User: The target is the quinol monooxygenase YgiN from Actinomycetes: MYARHTFATGDPAMLDDAVTATRVQGHELLSGQPGFAGMSVFVDAALGKLLIGSFWDTEESCRASDETVREQRAKLLLPFAATLGREIFEVALAHQIREPGPGSAMRRLVIEFDPAETDARIEAFRAVIPSLDAIPGFCRSTLFIDRARGRAVVGSIYTDRAAMEAARAATAGVRERAGQHAGHAMAVRSLEEFDTVFYGAPSA

The starting design is a 76-residue minibinder: MKIKVSFKVEGEDYVVIRYRGAANIHYAENISTPVLSSSFISPDDLKRMINTEDLDELRELAEDAVRVFLKNYIRQ

This is the structural model for those sequences.
Amino acid sequence: MYARHTFATGDPAMLDDAVTATRVQGHELLSGQPGFAGMSVFVDAALGKLLIGSFWDTEESCRASDETVREQRAKLLLPFAATLGREIFEVALAHQIREPGPGSAMRRLVIEFDPAETDARIEAFRAVIPSLDAIPGFCRSTLFIDRARGRAVVGSIYTDRAAMEAARAATAGVRERAGQHAGHAMAVRSLEEFDTVFYGAPSA
Amino acid sequence: MKIKVSFKVEGEDYVVIRYRGAANIHYAENISTPVLSSSFISPDDLKRMINTEDLDELRELAEDAVRVFLKNYIRQ
Repeated sequence: MYARHTFATGDPAMLDDAVTATRVQGHELLSGQPGFAGMSVFVDAALGKLLIGSFWDTEESCRASDETVREQRAKLLLPFAATLGREIFEVALAHQIREPGPGSAMRRLVIEFDPAETDARIEAFRAVIPSLDAIPGFCRSTLFIDRARGRAVVGSIYTDRAAMEAARAATAGVRERAGQHAGHAMAVRSLEEFDTVFYGAPSA
Repeated sequence: MKIKVSFKVEGEDYVVIRYRGAANIHYAENISTPVLSSSFISPDDLKRMINTEDLDELRELAEDAVRVFLKNYIRQ
């Protein structure tokens, strides 16, 4: 299982139109590509941010679809976007105890590490994953990995934004324990928080 | 029109990009990936970032947001 994270920043006044275009025209474009396994759409409305997570059965289907749709994706988001980027990841782990619903919220944490430590980082996440179940409102956590760059994304979904915000202290403790388990602290590069506007990721 | 203001905090290079009604902070080396969410910028500060005609004020507000992020989340 592979994923592509497509991310844009743009005009907040155009964000709703960009979401609609993504859910209708974007979904039609992606679902027509071989290996498509689902997609989700997230926003940070105050900052005019859009994140699209698409899932693919293989690395080849993920990379081929990216090449096939690149120009149409850029054209679709052009009225909205000031910046547009994407990254491709292996889906290393997915853990779900509750289906994300309307009004759910997502925290996207980006970390970097020595690529040689990739397996140790995956095992550190696996070791702390059961402790997530005790966090009120926790739904799902997914570990995305770029082995060549030593880069990971942890995407964690909560029943709502209030639950996500209340979880910040508990998740900081989980992150500290994961660093101790792997023998090195994790280098946090970004932390972003979103509202879910469409959820269609494959079941865990 | 995009407004881009470069700045440095603790040895790392950033850019704040203002476009229409939004202001986002990116790493200067990889402007495709924003660094922060609205959670690190007070609503009043965000409103000032979006509306200020003083690019030094825009830079200072962005620097403060990065310092909050680094203090609370970047530590290993």

Where do they meet?

Expert: The binder's loop at residues 34–40 lies against target Asp44, Leu47, Lys49 and the strand around Leu191. Binder strands reach target Pro12, Ala82 and Arg189, and a helix covers target Val188 and Leu191. All structures and binding effects here are computed, not measured.

User: In the binder, Glu12 forms a salt bridge with target Arg189, and Ser38 hydrogen-bonds to target Asp44. What do Glu12Tyr and Ser38Val do?

Expert: Predicted binding is essentially unchanged, so the start remains the baseline. Tyr12 rests against target Arg189, and Val38 against target Ala46 and Leu47. Packing may offset the lost polar bonds.

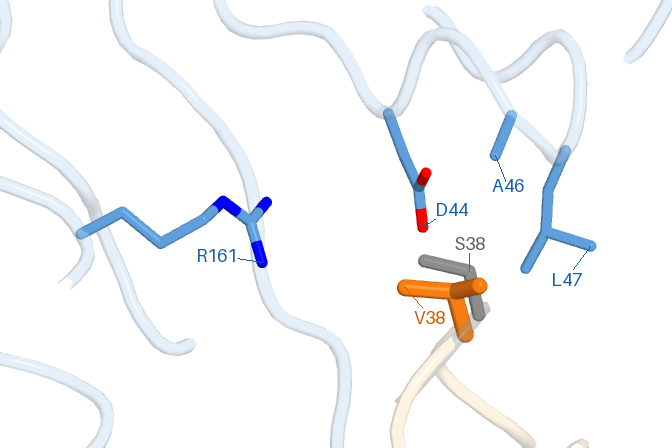
Ser38Val near target Asp44, Ala46 and Leu47, with the old side chain gray, the new one orange and target residues blue. Dashes in these pictures mark polar contacts in a single prediction; the text counts only contacts that most of the models share.

User: And Ala22Leu with Leu46Tyr? Ala22 touches target Pro12, and Leu46 touches target Ala46 and Leu47.

Expert: Predicted binding is far weaker, and no reliable pose emerges. Both side chains grow, so either may crowd this patch.

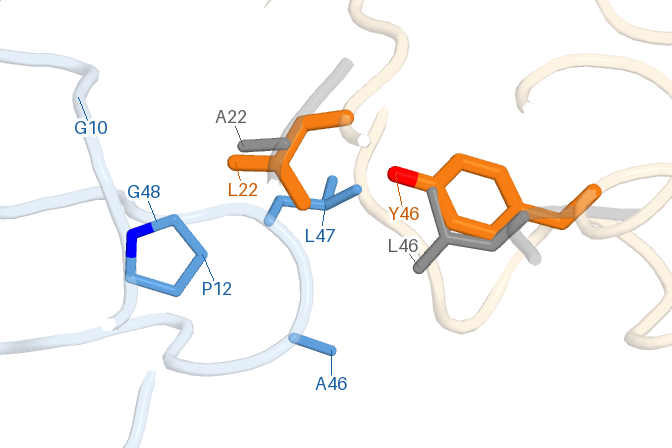
Ala22Leu and Leu46Tyr near target Pro12, Ala46 and Leu47.

User: What about Gly21Arg and Tyr73Trp? Gly21 grazes target Asp11 and Pro12, while Tyr73 lies on target Leu191.

Expert: The modelled interaction gets stronger, making this the baseline. Arg21 makes little contact, but Trp73 spans target Leu109, Val188 and Leu191. Its larger ring plausibly buries more hydrophobic surface, though neither mutation is tested alone. Binder Ser39 also switches a hydrogen bond from target Arg168 to Arg161.

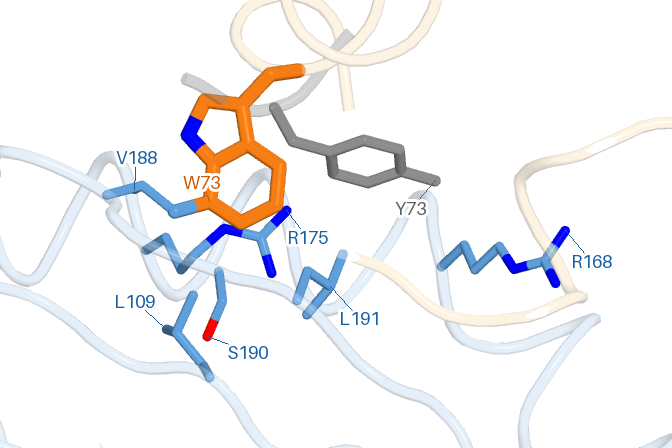
Tyr73Trp near target Leu109, Val188 and Leu191.

User: Tyr19 covers target Gly10, Asp11 and Ala82, and Ser39 bonds to target Arg161 and Glu193. How do Tyr19Leu and Ser39Trp fare?

Expert: Predicted binding is greatly reduced, with no dependable pose. Leucine may cover less surface than the ring, or tryptophan may be too bulky among those charged residues.

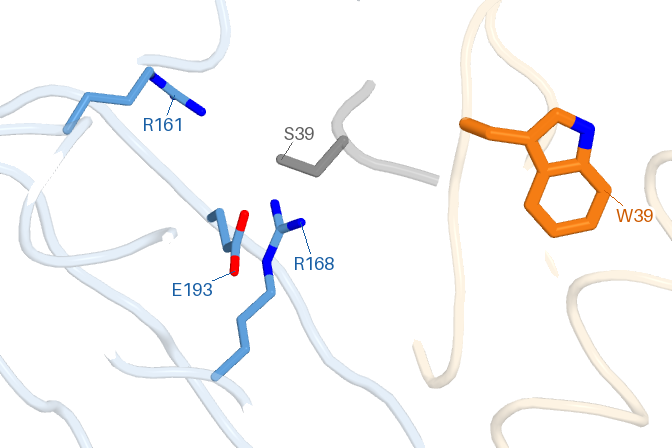
Ser39Trp laid onto the earlier design's pose, near target Arg161, Arg168 and Glu193.

User: Tyr27 lies against target Arg189 and hydrogen-bonds to its backbone. What if Tyr27Phe accompanies Ser39Thr, at that same serine?

Expert: Predicted binding is weaker. Phe27 keeps the packing but has no hydroxyl for the bond, and Thr39 holds target Glu193 but loses Arg161. Either loss could contribute.

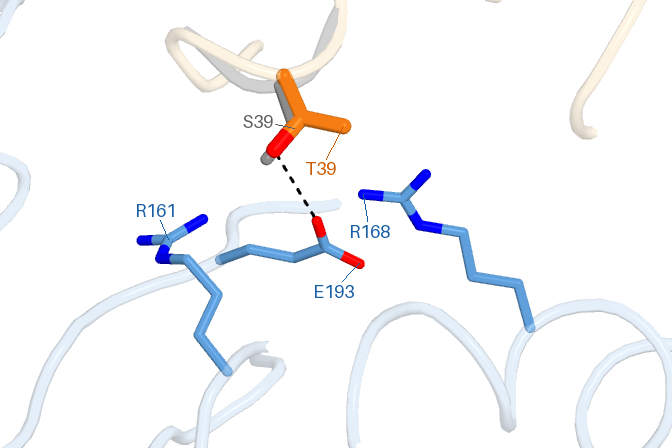
Ser39Thr near target Arg161, Arg168 and Glu193.

User: How about Tyr27His with Thr33Leu? Thr33 only brushes target Arg151.

Expert: Predicted binding is improved, and both mutations enter the baseline. His27 keeps the backbone bond and adds another hydrogen bond to target Arg189, while Leu33 meets target Phe7. The backbone of binder Pro34 and Val35 also bonds to target Ser190. A polar ring and added hydrophobic contact may both help.

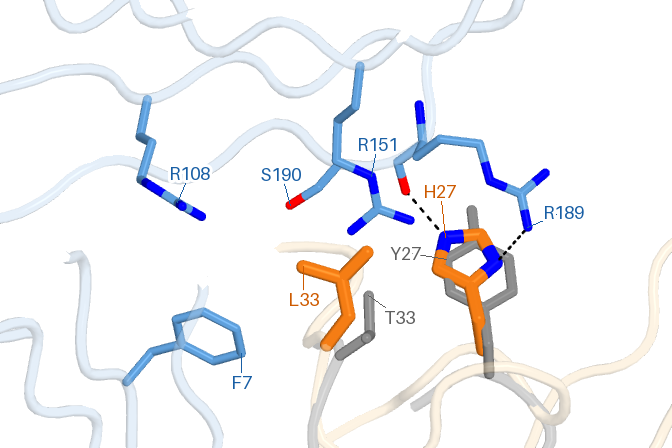
Tyr27His and Thr33Leu near target Phe7, Arg151 and Arg189.

User: Tyr19 lies over target Gly10, Asp11 and Ala82, and Ser38 bonds to target Asp44. What follows from Tyr19Phe and Ser38Gly?

Expert: The modelled interaction gets much weaker, leaving no trustworthy pose. Two hydroxyls disappear, but the earlier Val38 design tolerates losing one of them. That suggests Tyr19's hydroxyl matters or glycine makes the loop too flexible.

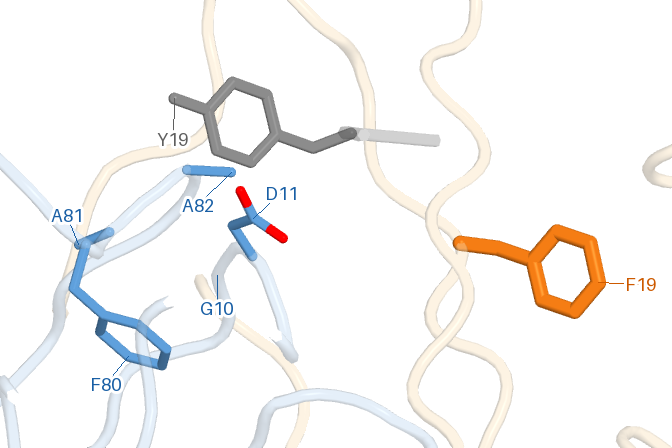
Tyr19Phe laid onto the earlier design's pose, near target Gly10, Asp11 and Ala82.

User: Lys2 bonds to target Ala82's backbone, and Val35's backbone bonds to target Ser190 and Leu191. What of Lys2Arg and Val35Tyr?

Expert: Predicted binding is sharply reduced. Arg2 has no lasting contact, and Tyr35 leans on target Arg189 without valine's backbone bonds. The ring may push the loop off the target strand, though Arg2 could share the blame.

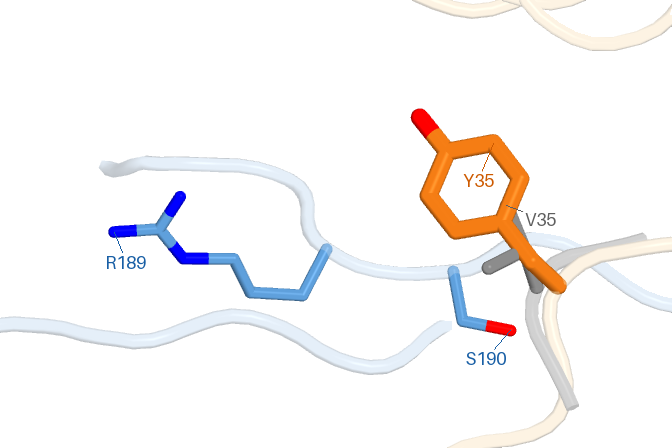
Val35Tyr near target Arg189 and Ser190.

User: And Ile17Pro with Leu36Val? Ile17 skims target Thr83, and Leu36's backbone bonds to target Lys49.

Expert: No convincing pose forms, and predicted binding is much weaker. Proline lacks a backbone NH and may disrupt the binder's strand, while valine's branching could distort the loop.

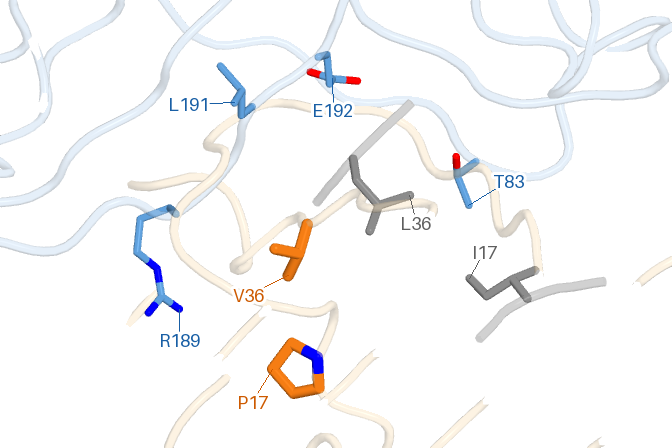
Leu36Val and Ile17Pro laid onto the earlier design's pose, near target Thr83, Leu191 and Glu192.

User: What about Leu36Lys and Ser37Lys? Beside Leu36, Ser37 touches target Lys49, Glu192 and Glu193, bonding to the last one's backbone.

Expert: The modelled interaction gets far weaker, and the pose is uncertain. Two long, positive side chains may crowd the site or repel target Lys49.

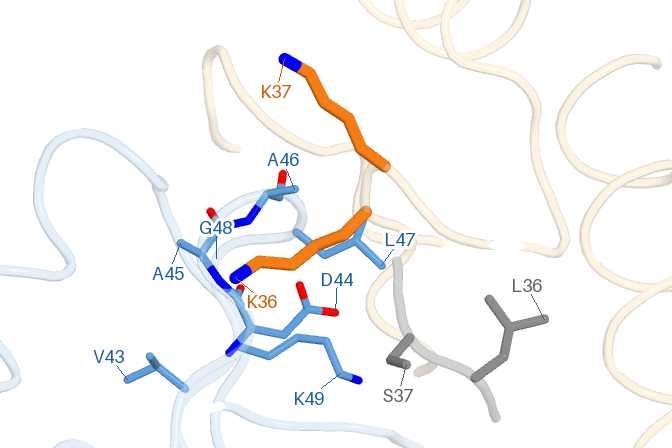
Ser37Lys and Leu36Lys laid onto the earlier design's pose, near target Asp44, Leu47 and Lys49.

User: Arg21 now rests on target Pro12, and Leu36 still bonds to target Lys49. How do Arg21Gly and Leu36Met compare?

Expert: Predicted binding stays about level, so the baseline stands. Gly21 makes little contact, and Met36 keeps the backbone bond. Methionine seems a workable hydrophobic substitute for leucine.

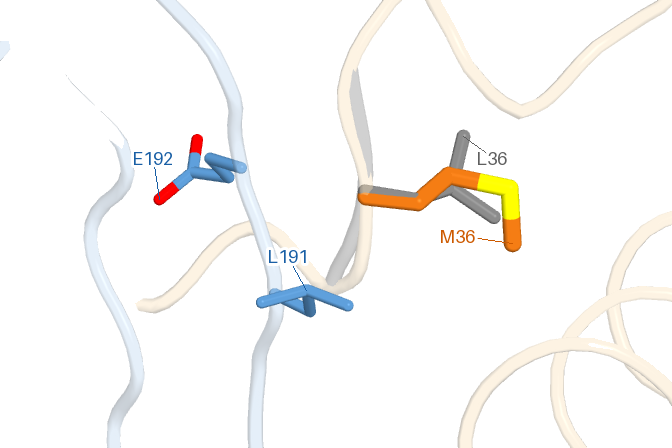
Leu36Met near target Leu191 and Glu192.

User: Lys2 holds target Ala82, and Phe40 lies across target Leu191, Glu192 and Glu193. What happens with Lys2Gln and Phe40Val?

Expert: There is little change in predicted binding, and neither is kept. Gln2 preserves lysine's contacts, suggesting that the charge is dispensable. Val40 loses steady contact and binder Ser39 lets go of target Arg161, but new packing elsewhere, including on target Lys49, may compensate.

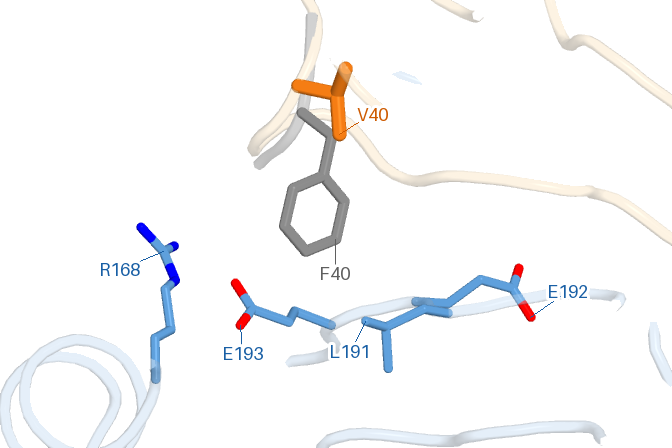
Phe40Val near target Leu191, Glu192 and Glu193.

User: What if Arg21Gly, at the target Pro12 contact, comes with Ser32Thr? Ser32 hardly reaches target Phe7, Leu84 and Gly85.

Expert: Predicted binding is stronger, and this design becomes the baseline. Thr32 settles against target Leu84 and Gly85, while Gly21 only grazes the surface. Threonine's extra methyl may fill a small gap, though its effect is not isolated.

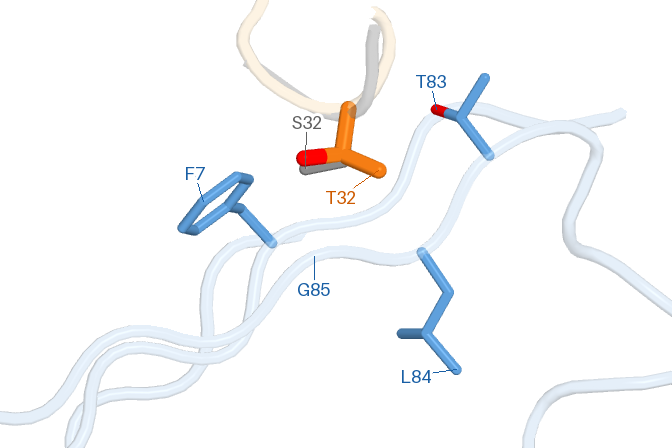
Ser32Thr near target Phe7, Leu84 and Gly85.

User: With Thr32 there and Ile74 on target Val188 and Leu191, what do Thr32Phe and Ile74Gln do?

Expert: Predicted binding is reduced considerably. Phe32 adds contact with target Phe7, but binder Pro34 loses it. Gln74 bonds to target Val188's backbone and leaves Leu191. The ring may displace the loop, and glutamine may suit the hydrophobic patch poorly.

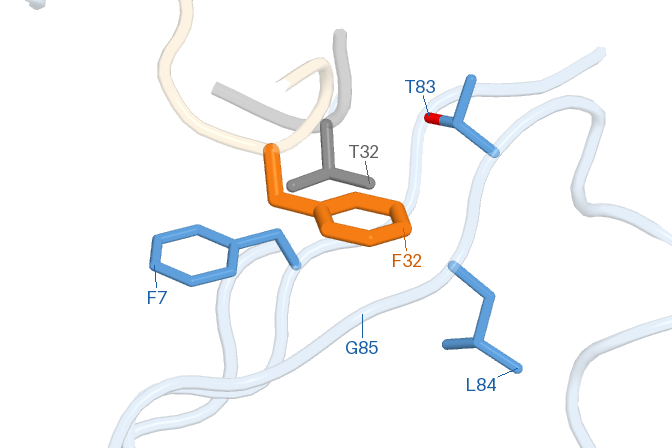
Thr32Phe near target Phe7, Leu84 and Gly85.

User: And Ala22Ile with Ile74Phe? Ala22 touches target Pro12 and Leu47, and Ile74 still covers target Val188 and Leu191.

Expert: Predicted binding is far weaker. Ile22 keeps alanine's partners, but Phe74 moves to target Arg175 and Glu176, and binder Ser37 loses its bond to target Glu193. Added bulk at either position may shift the binder.

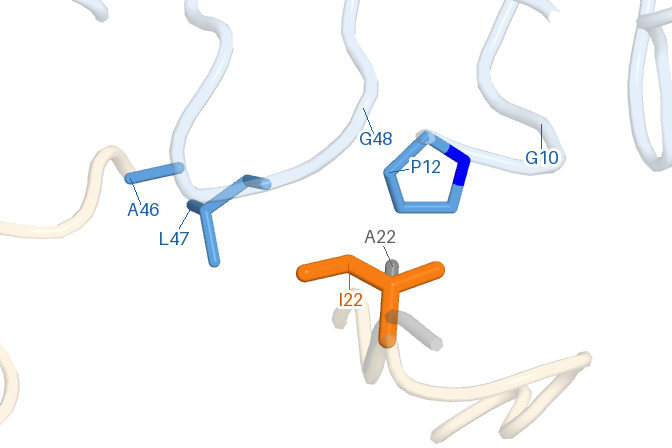
Ala22Ile near target Pro12, Ala46 and Leu47.

User: Which design is best overall?

Expert: The one carrying Tyr27His, Ser32Thr, Thr33Leu and Tyr73Trp, with position 21 back to glycine. Its predicted binding is far stronger than the start's, and its modelled interface is confident.

Its sequence is: MKIKVSFKVEGEDYVVIRYRGAANIHHAENITLPVLSSSFISPDDLKRMINTEDLDELRELAEDAVRVFLKNWIRQ

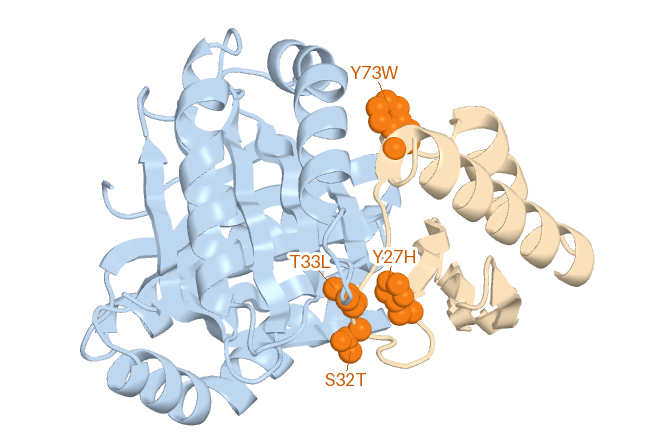
The final complex, with the target pale blue, the binder pale orange and side chains that differ from the start as orange spheres.

User: What does this target want from a binder?

Expert: The predictions favor a loop whose backbone at 34–36 bonds to target Ser190, Leu191 and Lys49, with small polar residues at 37 and 39 toward target Glu193. They favor histidine at 27 against target Arg189, threonine at 32 against target Leu84, tyrosine at 19 over target Asp11, and an aliphatic residue at 74 on target Val188 and Leu191.

Tryptophan at 73 and leucine at 33 also arrive with predicted gains, although in the final model Trp73 lies by target Arg168 and Arg175, and Leu33 has no clear contact.

Since mutations come in pairs, individual blame is tentative. Still, the predictions argue against more bulk at 22, aromatic rings at 32, 35, 39 or 74, paired lysines at 36 and 37, and proline in the strand at 17.